Student: The binder covers a patch of strands and neighboring loops on a single-stranded DNA-binding protein from unclassified Bacteroidota.

The target sequence is: MEQTVNKTVNKVELTGYMGADPSVFQISKNSKKAIVRMATNENFRNKVGDWEQRTSWHNVVLWGKLAEMADAELRKGMRISVAGRLSYRKYTGKDGQERFVTEVIASEVELLKAETKVSA

The starting nanobody is: QVQLVESGGGLVQAGGSLRLSCAASGITFSNSHMGWYRQAPGKERELVAGIERGSSTTYYADSVKGRFTISRDNAKNTVYLQMNSLKPEDTAVYYCAALSEEEPYRVYWGQGTQVTVSS

Here is the predicted structure of the unmutated complex.
């Protein structure tokens, strides 16, 4: 018995806060899709020595049972942990311009306890 | 702003046919999944039929399979539901829904159109 071993790695882990309720849609009888918009924050020292915070927004795609959990349990403002992979796609917008979307395709999502703010 | 406007509902005898239309504006229609839902009095809203973005991939609830056909015309930004062999239990308000595969990734709903099937 031999299994194909992955020759590359595509892995993302995110912990952050949801910016809106999930957008949930039934694609087919057995396939529910949810899209979660979540924020992550980074604190860093800038070139002049001051602390700054940078917020990044992520589009997290959940399928099937994860989408069902999101529909039932996830709401704006909740703190979550996501594991998954990056996915890139493009489409032509209504203005005729090509647009690119970066998504995290989730394999795991966990609802976390809200954190107390701390200085980094 | 996004609008979904349903039309084509009405009163029809059992065994009859209706064709629902949903005209969409304010979204990239070809990059949107489209669906028809229905809600009868005292019941929860249920998905009746769906059609994926940019494809002919479709879904039907078991209760309507073989009788209803969903289709889309991306040039007219319109999704259709052809309803044949209608039964009294098909009586409901029918809603068009869309999920855009672009930011802000919202689900949009129409106002609904009444379908009444008399015995």
């Amino acid at each position: 018995m031999e299994q194909t071993v992955n020759k590359t790695v595509n892995k993302v882990e995110l912990t952050g806060y949801m910016g809106a309720d999930p957008s949930v849609f039934q694609i087919s009888k057995n396939s529910k899709k949810a899209i979660v918009r979540m924020a992550t924050n980074e604190n860093f020292r800038n070139k002049v020595g001051d602390w700054e915070q940078r917020t990044s927004w992520h589009n997290v795609v959940l399928w099937g049972k994860l989408a069902e959990m999101a529909d039932a349990e996830l709401r704006k403002g909740m703190r979550i942990s996501v594991a998954g992979r990056l996915s890139y796609r493009k489409y032509t917008g209504k203005d005729g311009q090509e647009r690119f979307v970066t998504e995290v395709i989730a394999s795991e999502v966990e609802l976390l306890k809200a954190e107390t703010k701390v200085s980094a | 702003q996004v609008q979904l406007v349903e039309s084509g509902g009405g009163l029809v005898q059992a065994g009859g046919s209706l064709r629902l239309s949903c005209a969409a504006s304010g979204i990239t229609f070809s990059n949107s999944h489209m669906g028809w839902y229905r809600q009868a009095p005292g019941k929860e809203r249920e998905l009746v039929a769906g059609i994926e973005r940019g494809s002919s991939t479709t879904y039907y609830a078991d209760s309507v399979k073989g009788r209803f056909t969903i289709s889309r015309d991306n040039a007219k930004n319109t999704v259709y539901l052809q309803m044949n062999s209608l039964k009294p239990e098909d009586t409901a308000v029918y809603y068009c829904a869309a999920l855009s595969e672009e930011e802000p990734y919202r689900v949009y709903w129409g106002q609904g159109t009444q379908v009444t099937v008399s015995s």

What does that surface offer?

Tutor: It has hydrophobic side chains, target Phe25, Ile27, Ile35 and Tyr91, among basic ones such as target Lys33, Arg37 and Arg89. Numbering is sequential along each chain, with no antibody scheme, and residues are the binder's unless marked as the target's. All structures and outcomes here are computed, and only experiments could confirm them.

Student: What does E52L/R106E do? Glu52 rests against target Ile27, and Arg106 grazes target Ser23.

Tutor: This mutant comes out far ahead in the prediction and becomes the parent. Both positions keep their partners, while Tyr59 gains a hydrogen bond to the target's Gln26 backbone and Leu99 reaches target Ile35. Leucine plausibly suits a hydrophobic neighbor better than glutamate, but neither mutation is isolated.

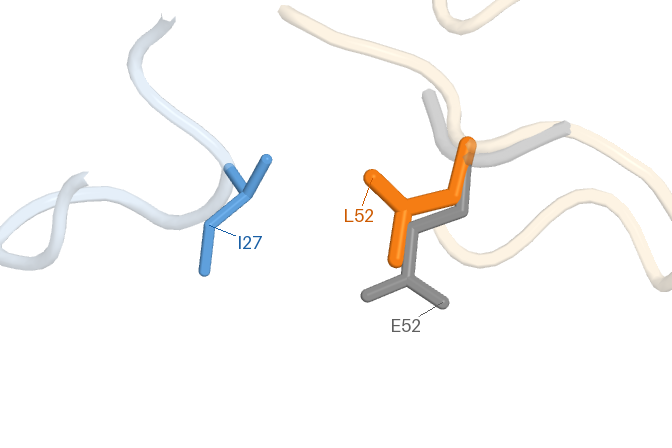
E52L is shown with the old side chain gray, the new one orange and target Ile27 blue. The close-ups each come from a single predicted structure, whose polar contacts are dashed; the text counts only contacts that most of the models share.

Student: And L52E/R53Y/E102D/E106T? In that order, the old residues touch target Ile27, lie near target Arg89, contact target Tyr91 and graze target Ser23.

Tutor: It is computed to be strongly unfavorable. No reliable binding arrangement emerges, so contacts cannot identify the cause.

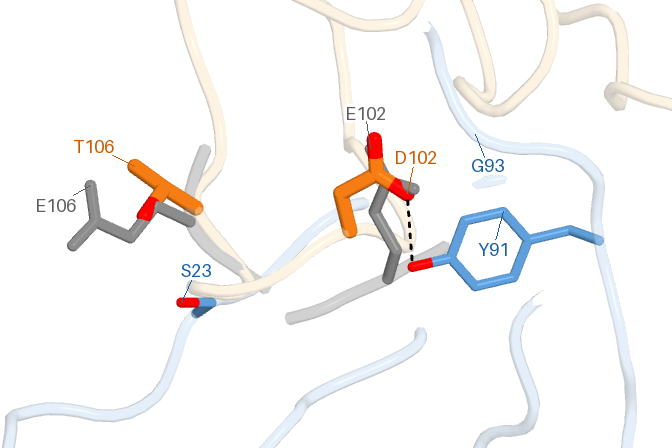
E102D and E106T appear with target Ser23, Tyr91 and Gly93.

Student: What about I27L/Y59L/A97S/V107I? Ile27 brushes target Lys94, Tyr59 covers target Gln26 through Ser28, and Ala97 and Val107 meet target Phe25.

Tutor: It falls far behind in the prediction, with no dependable placement. Losing the tyrosine ring or disturbing the fit around target Phe25 could be responsible.

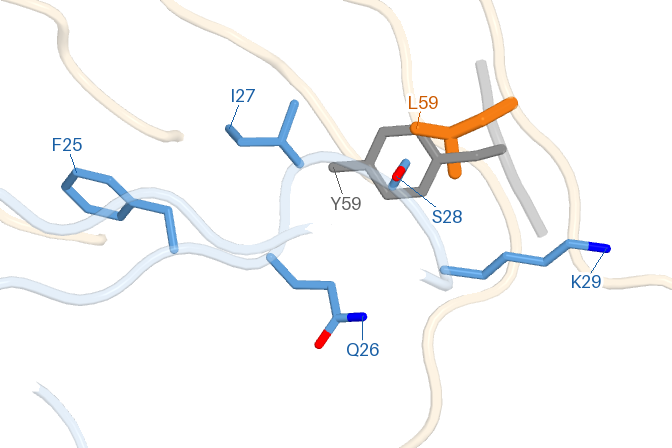
Y59L is shown beside target Phe25 through Lys29.

Student: How does N31T/A97L fare? Asn31 lies against target Tyr91, and Ala97 against target Phe25.

Tutor: The pair is computed to be very unfavorable, and its docking is uncertain. Leucine may crowd the alanine's space, though N31T could also contribute.

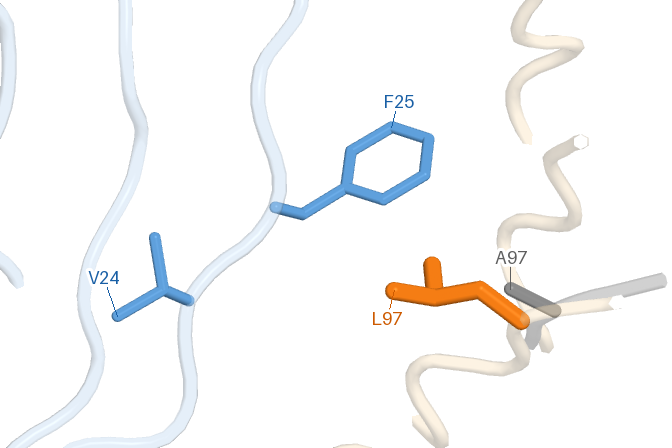
A97L appears with target Val24 and Phe25.

Student: And L52E/R53S, with Leu52 on target Ile27 and Arg53 near the like charge of target Arg89?

Tutor: That comes out behind in the prediction. Glu52 still touches target Ile27, and Ser53 has no lasting partner. Tyr59 loses its backbone hydrogen bond and Leu99 leaves target Ile35, which may explain the setback.

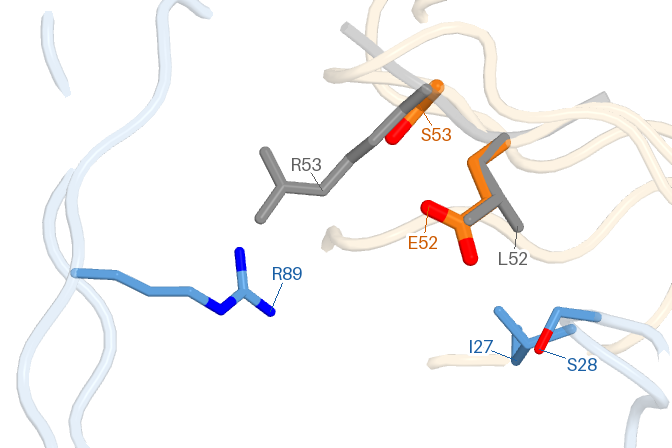
L52E/R53S is shown with target Ile27, Ser28 and Arg89.

Student: What happens with Y59S/A98M? Tyr59 lies along target Gln26 through Ser28, while Ala98 skims target Phe25.

Tutor: The prediction puts it far behind. Ser59 bonds to the target's Ile27 backbone but covers less of the strand, and Met98 adds no real contact. New hydrogen bonds apparently fail to offset the lost packing.

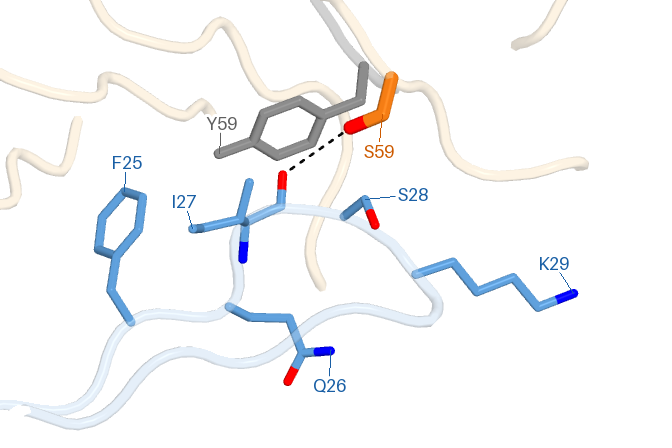
Y59S appears beside target Phe25 through Lys29.

Student: Consider F29V/H33N/L52K/E106R. Phe29 has no regular partner, His33 meets target Phe25, Leu52 meets target Ile27, and Glu106 grazes target Ser23.

Tutor: This is computed to be strongly unfavorable, without a trustworthy complex. Lysine may suit the hydrophobic patch poorly, and asparagine lacks histidine's ring, but their effects cannot be separated.

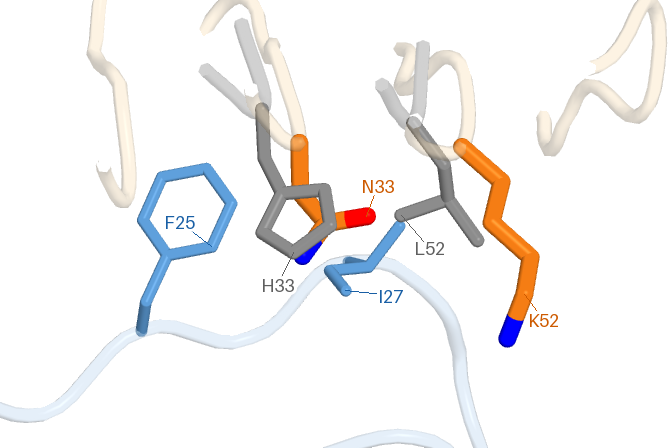
H33N and L52K are shown with target Phe25 and Ile27.

Student: And Y59H/L99S? Tyr59 bonds to the target's Gln26 backbone, and Leu99 spans target Phe25 and Ile35.

Tutor: It lands far behind in the prediction, with its placement unresolved. Serine probably cannot replace leucine's hydrophobic bulk, although the histidine may share the blame.

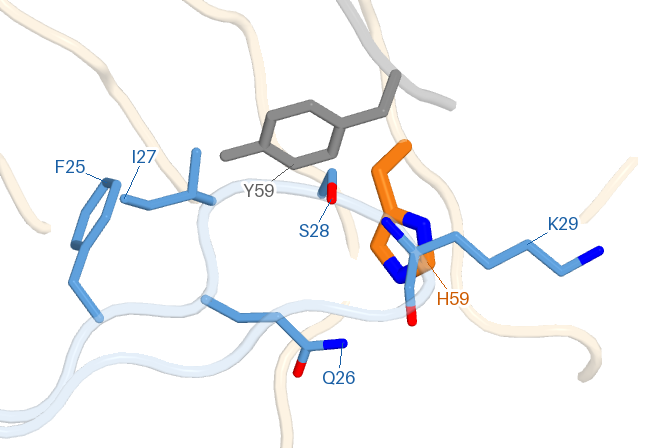
Y59H appears with target Phe25 through Lys29.

Student: What of T28M? Thr28 touches target Gly93 and Lys94, hydrogen bonding to the latter's backbone.

Tutor: The computed effect is strongly unfavorable. Met28 lies along target Thr92 through Lys94, but the bond disappears, as does Leu99's contact with target Ile35. In this parent, the threonine hydroxyl seems worth more than added bulk.

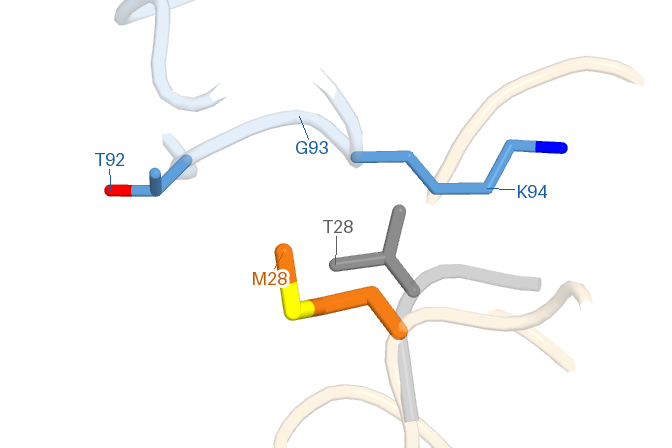
T28M is shown with target Thr92, Gly93 and Lys94.

Student: And S30R, where Ser30 has no consistent contact?

Tutor: It comes out about level in the prediction, so the parent stays. Arg30 only brushes target Thr92 and Gly93, perhaps too lightly to matter.

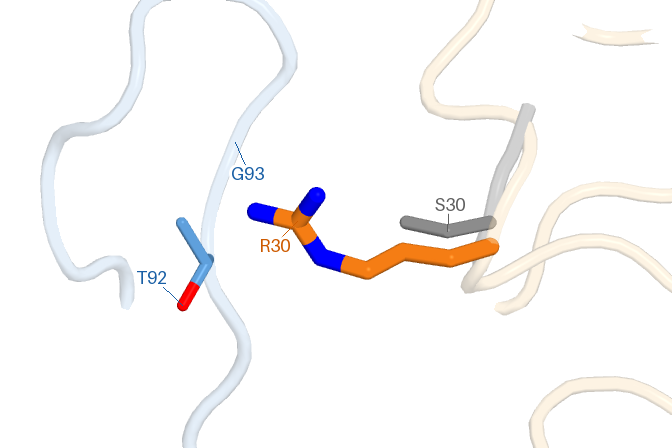
S30R appears beside target Thr92 and Gly93.

Student: How about L52Q/E102D/E103D/E106R? The old residues respectively touch target Ile27, touch target Tyr91, bond to target Asn59 and graze target Ser23.

Tutor: It is computed to be unfavorable. Gln52 bonds to the target's Ile27 backbone and Asp102 retains target Tyr91, but Asp103 loses target Asn59, possibly because aspartate is shorter. Thr28 also loses its hydrogen bond, so the cause may be shared.

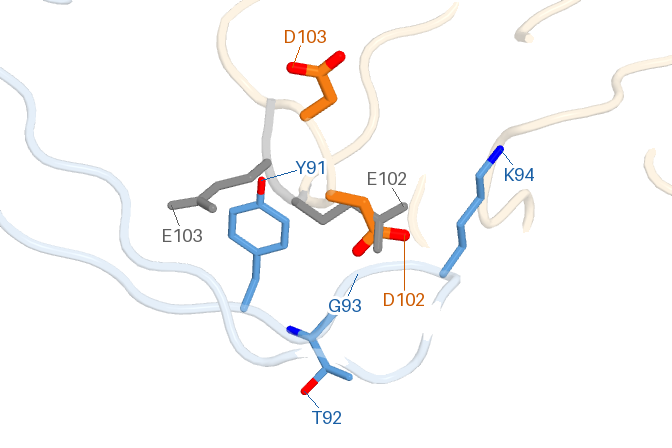
E102D and E103D are shown with target Tyr91 through Lys94, the old binder overlaid on the new pose.

Student: What does T57S do? Thr57 makes no sustained contact.

Tutor: The prediction is essentially unchanged, and the parent keeps threonine. Ser57 likewise finds no partner, as expected outside the interface.

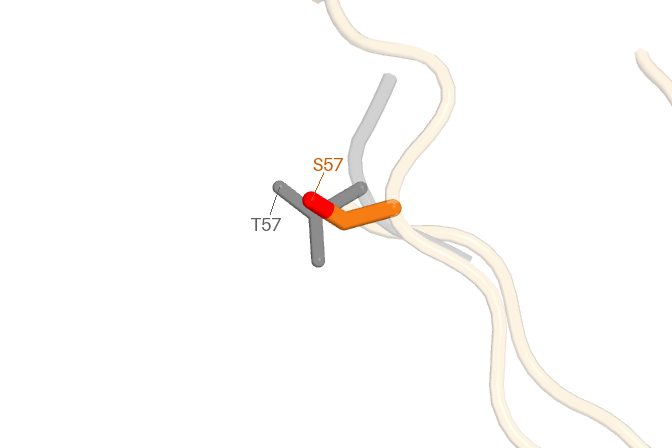
T57S is shown with no target residue near enough to draw.

Student: And N31R/Y59F? Asn31 touches target Tyr91, and Tyr59 bonds to the target's Gln26 backbone.

Tutor: This mutant comes out far behind in the prediction and has no convincing orientation. Either arginine's size and charge or the missing tyrosine hydroxyl might be responsible.

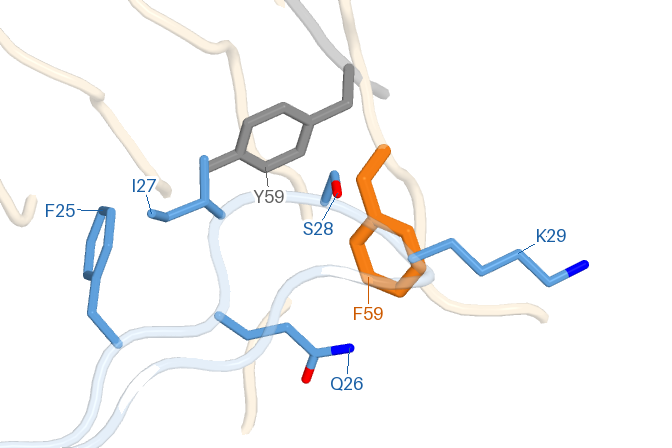
Y59F appears with target Phe25 through Lys29.

Student: What about R53S alone, given Arg53's proximity to target Arg89?

Tutor: Here it is computed to be strongly unfavorable. Ser53 contacts nothing consistently, Tyr59 loses its backbone bond, and Leu99 leaves target Ile35. Those losses may outweigh any relief of repulsion. L52E/R53S suffers less, so leucine at 52 is not always preferred.

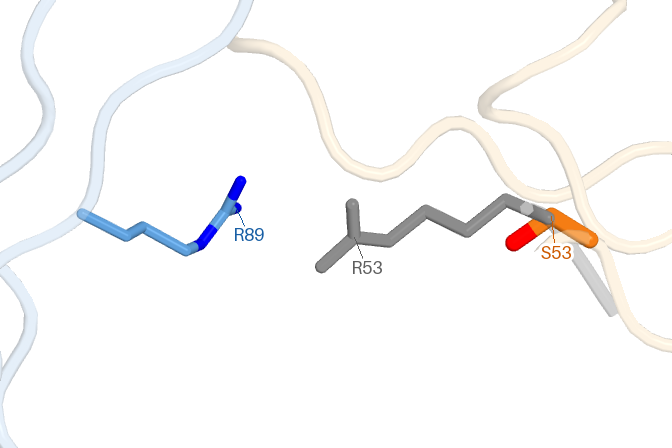
R53S is shown with target Arg89.

Student: And T28M/F29V/S30R/E106R? Thr28 bonds to the target's Lys94 backbone, Phe29 and Ser30 lack stable partners, and Glu106 skims target Ser23.

Tutor: Together they come out ahead in the prediction and carry forward into a new parent. Met28 touches target Lys94, Arg30 bonds to the backbone of target Thr92 and Gly93, and Asn31 to that of target Thr92. His33 gains target Ile27 and Lys33, while Tyr59 leaves target Gln26 and Ile27. Since T28M alone is unfavorable and S30R neutral, the mutations seem to cooperate. Perhaps the smaller Val29 lets CDR1 settle differently, but no mutant isolates that.

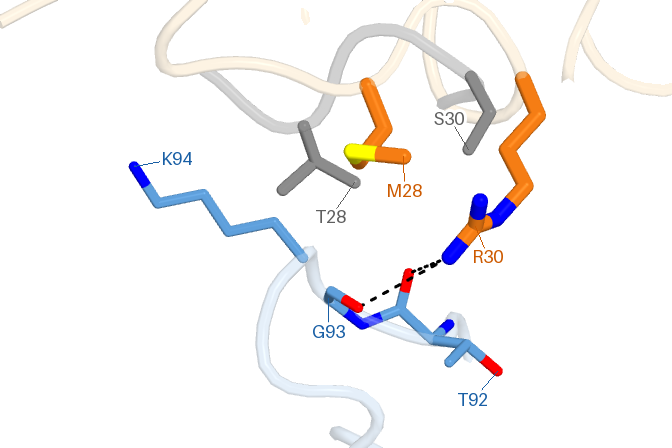
T28M and S30R appear with target Thr92, Gly93 and Lys94.

Student: How does G26Q/Y59Q do? Gly26 grazes target Lys94, and Tyr59 now covers target Ser28 and Lys29, bonding to the latter's backbone.

Tutor: It is computed to be unfavorable. Gln26 bonds to target Lys94, but Met28 loses that residue, Gln59 keeps only target Ser28, and Val107 leaves target Phe25. The lost packing probably outweighs the polar gains.

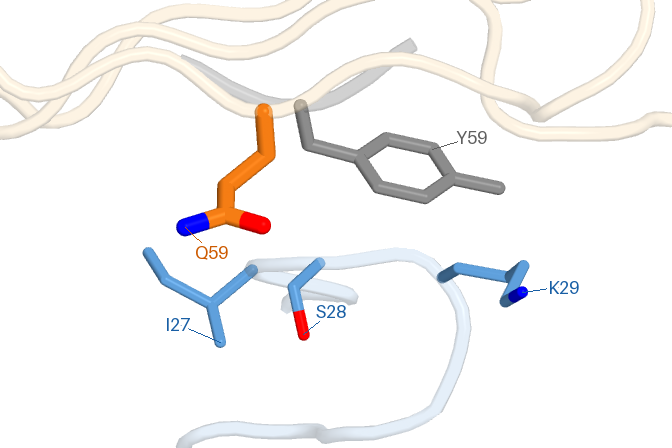
Y59Q is shown with target Ile27, Ser28 and Lys29.

Student: And Y105I? Tyr105 rests on target Ile35 and Asn59, and bonds to target Arg89, target Glu103 and, through its backbone, target Ser23.

Tutor: The prediction places it behind the parent. Ile105 preserves the packing but none of those bonds, suggesting that hydrophobic bulk does only part of tyrosine's job.

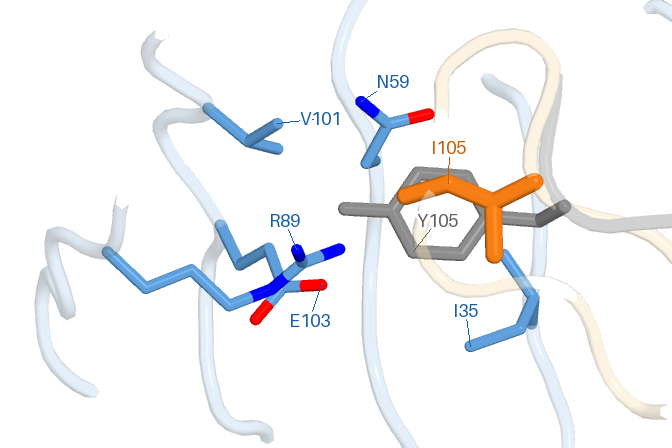
Y105I appears with target Ile35, Asn59, Arg89, Val101 and Glu103.

Student: What about E103Y/Y105N? Binder Glu103 bonds to target Asn59, and Tyr105 has the contacts just described.

Tutor: That comes out far behind in the prediction. Tyr103 finds no lasting partner. Asn105 keeps the backbone bond and touches target Arg37, but lacks the tyrosine's other contacts. Both positions probably contribute.

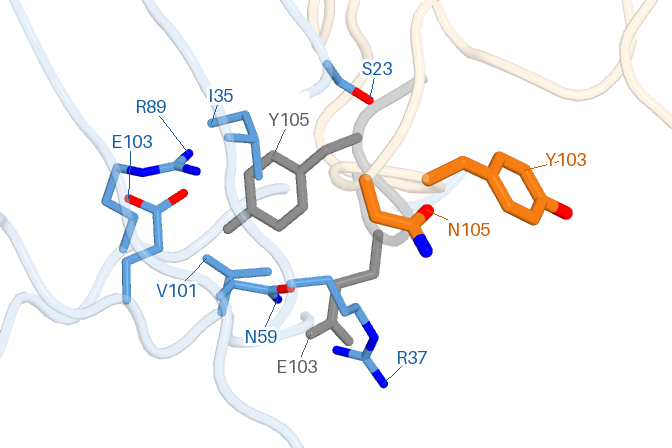
E103Y/Y105N is shown with target residues including Ser23, Ile35, Arg37 and Asn59.

Student: And R53S in this parent, where Arg53 still sits near target Arg89?

Tutor: It is computed to be favorable and is kept. Ser53 has no regular partner, and this time no other contacts are lost. Relieving repulsion seems to help when the surrounding interface holds.

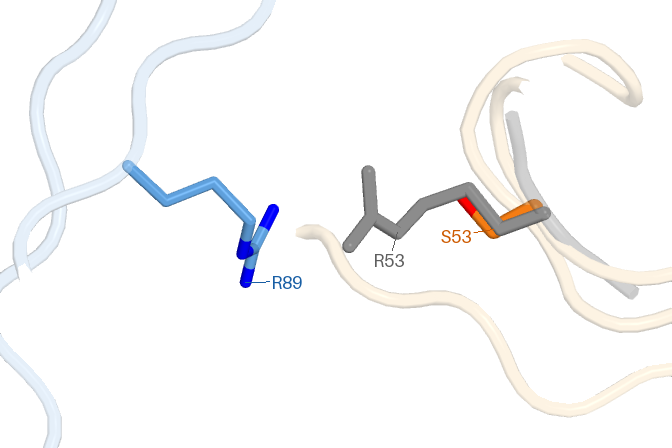
R53S appears beside target Arg89.

Student: Which design is best overall?

Tutor: The one carrying T28M/F29V/S30R/E52L/R53S, with position 106 back to arginine. It comes out far ahead of the start in the prediction, with a confidently modelled interface.

Its sequence is: QVQLVESGGGLVQAGGSLRLSCAASGIMVRNSHMGWYRQAPGKERELVAGILSGSSTTYYADSVKGRFTISRDNAKNTVYLQMNSLKPEDTAVYYCAALSEEEPYRVYWGQGTQVTVSS

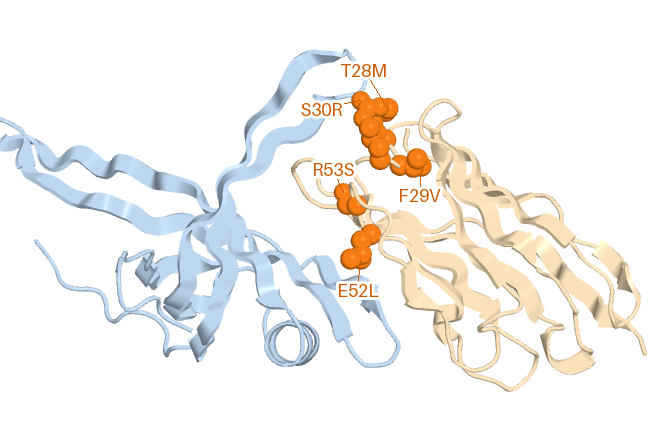
The final complex shows the target in pale blue and the binder in pale orange, with side chains that differ from the start as orange spheres.

Student: So what does this target want from a binder?

Tutor: The predictions favor close packing over target Phe25 and Ile27, supplied here by His33, Leu52, a small Ala97, Leu99 and Val107. They favor tyrosines at 59 and 105, which combine packing with hydrogen bonds. In the best model, glutamates at binder 101 and 103 pair with target Lys33 and Arg37, while Arg30 and Asn31 bond to the target's backbone around Thr92.

Mutants that replace either tyrosine, shorten binder Glu103 or alter the residues around target Phe25 fare worse, though most carry several mutations. Met28 and Ser53 are each unfavorable alone in the earlier parent, so the predictions support them only alongside the other CDR1 changes and Arg106.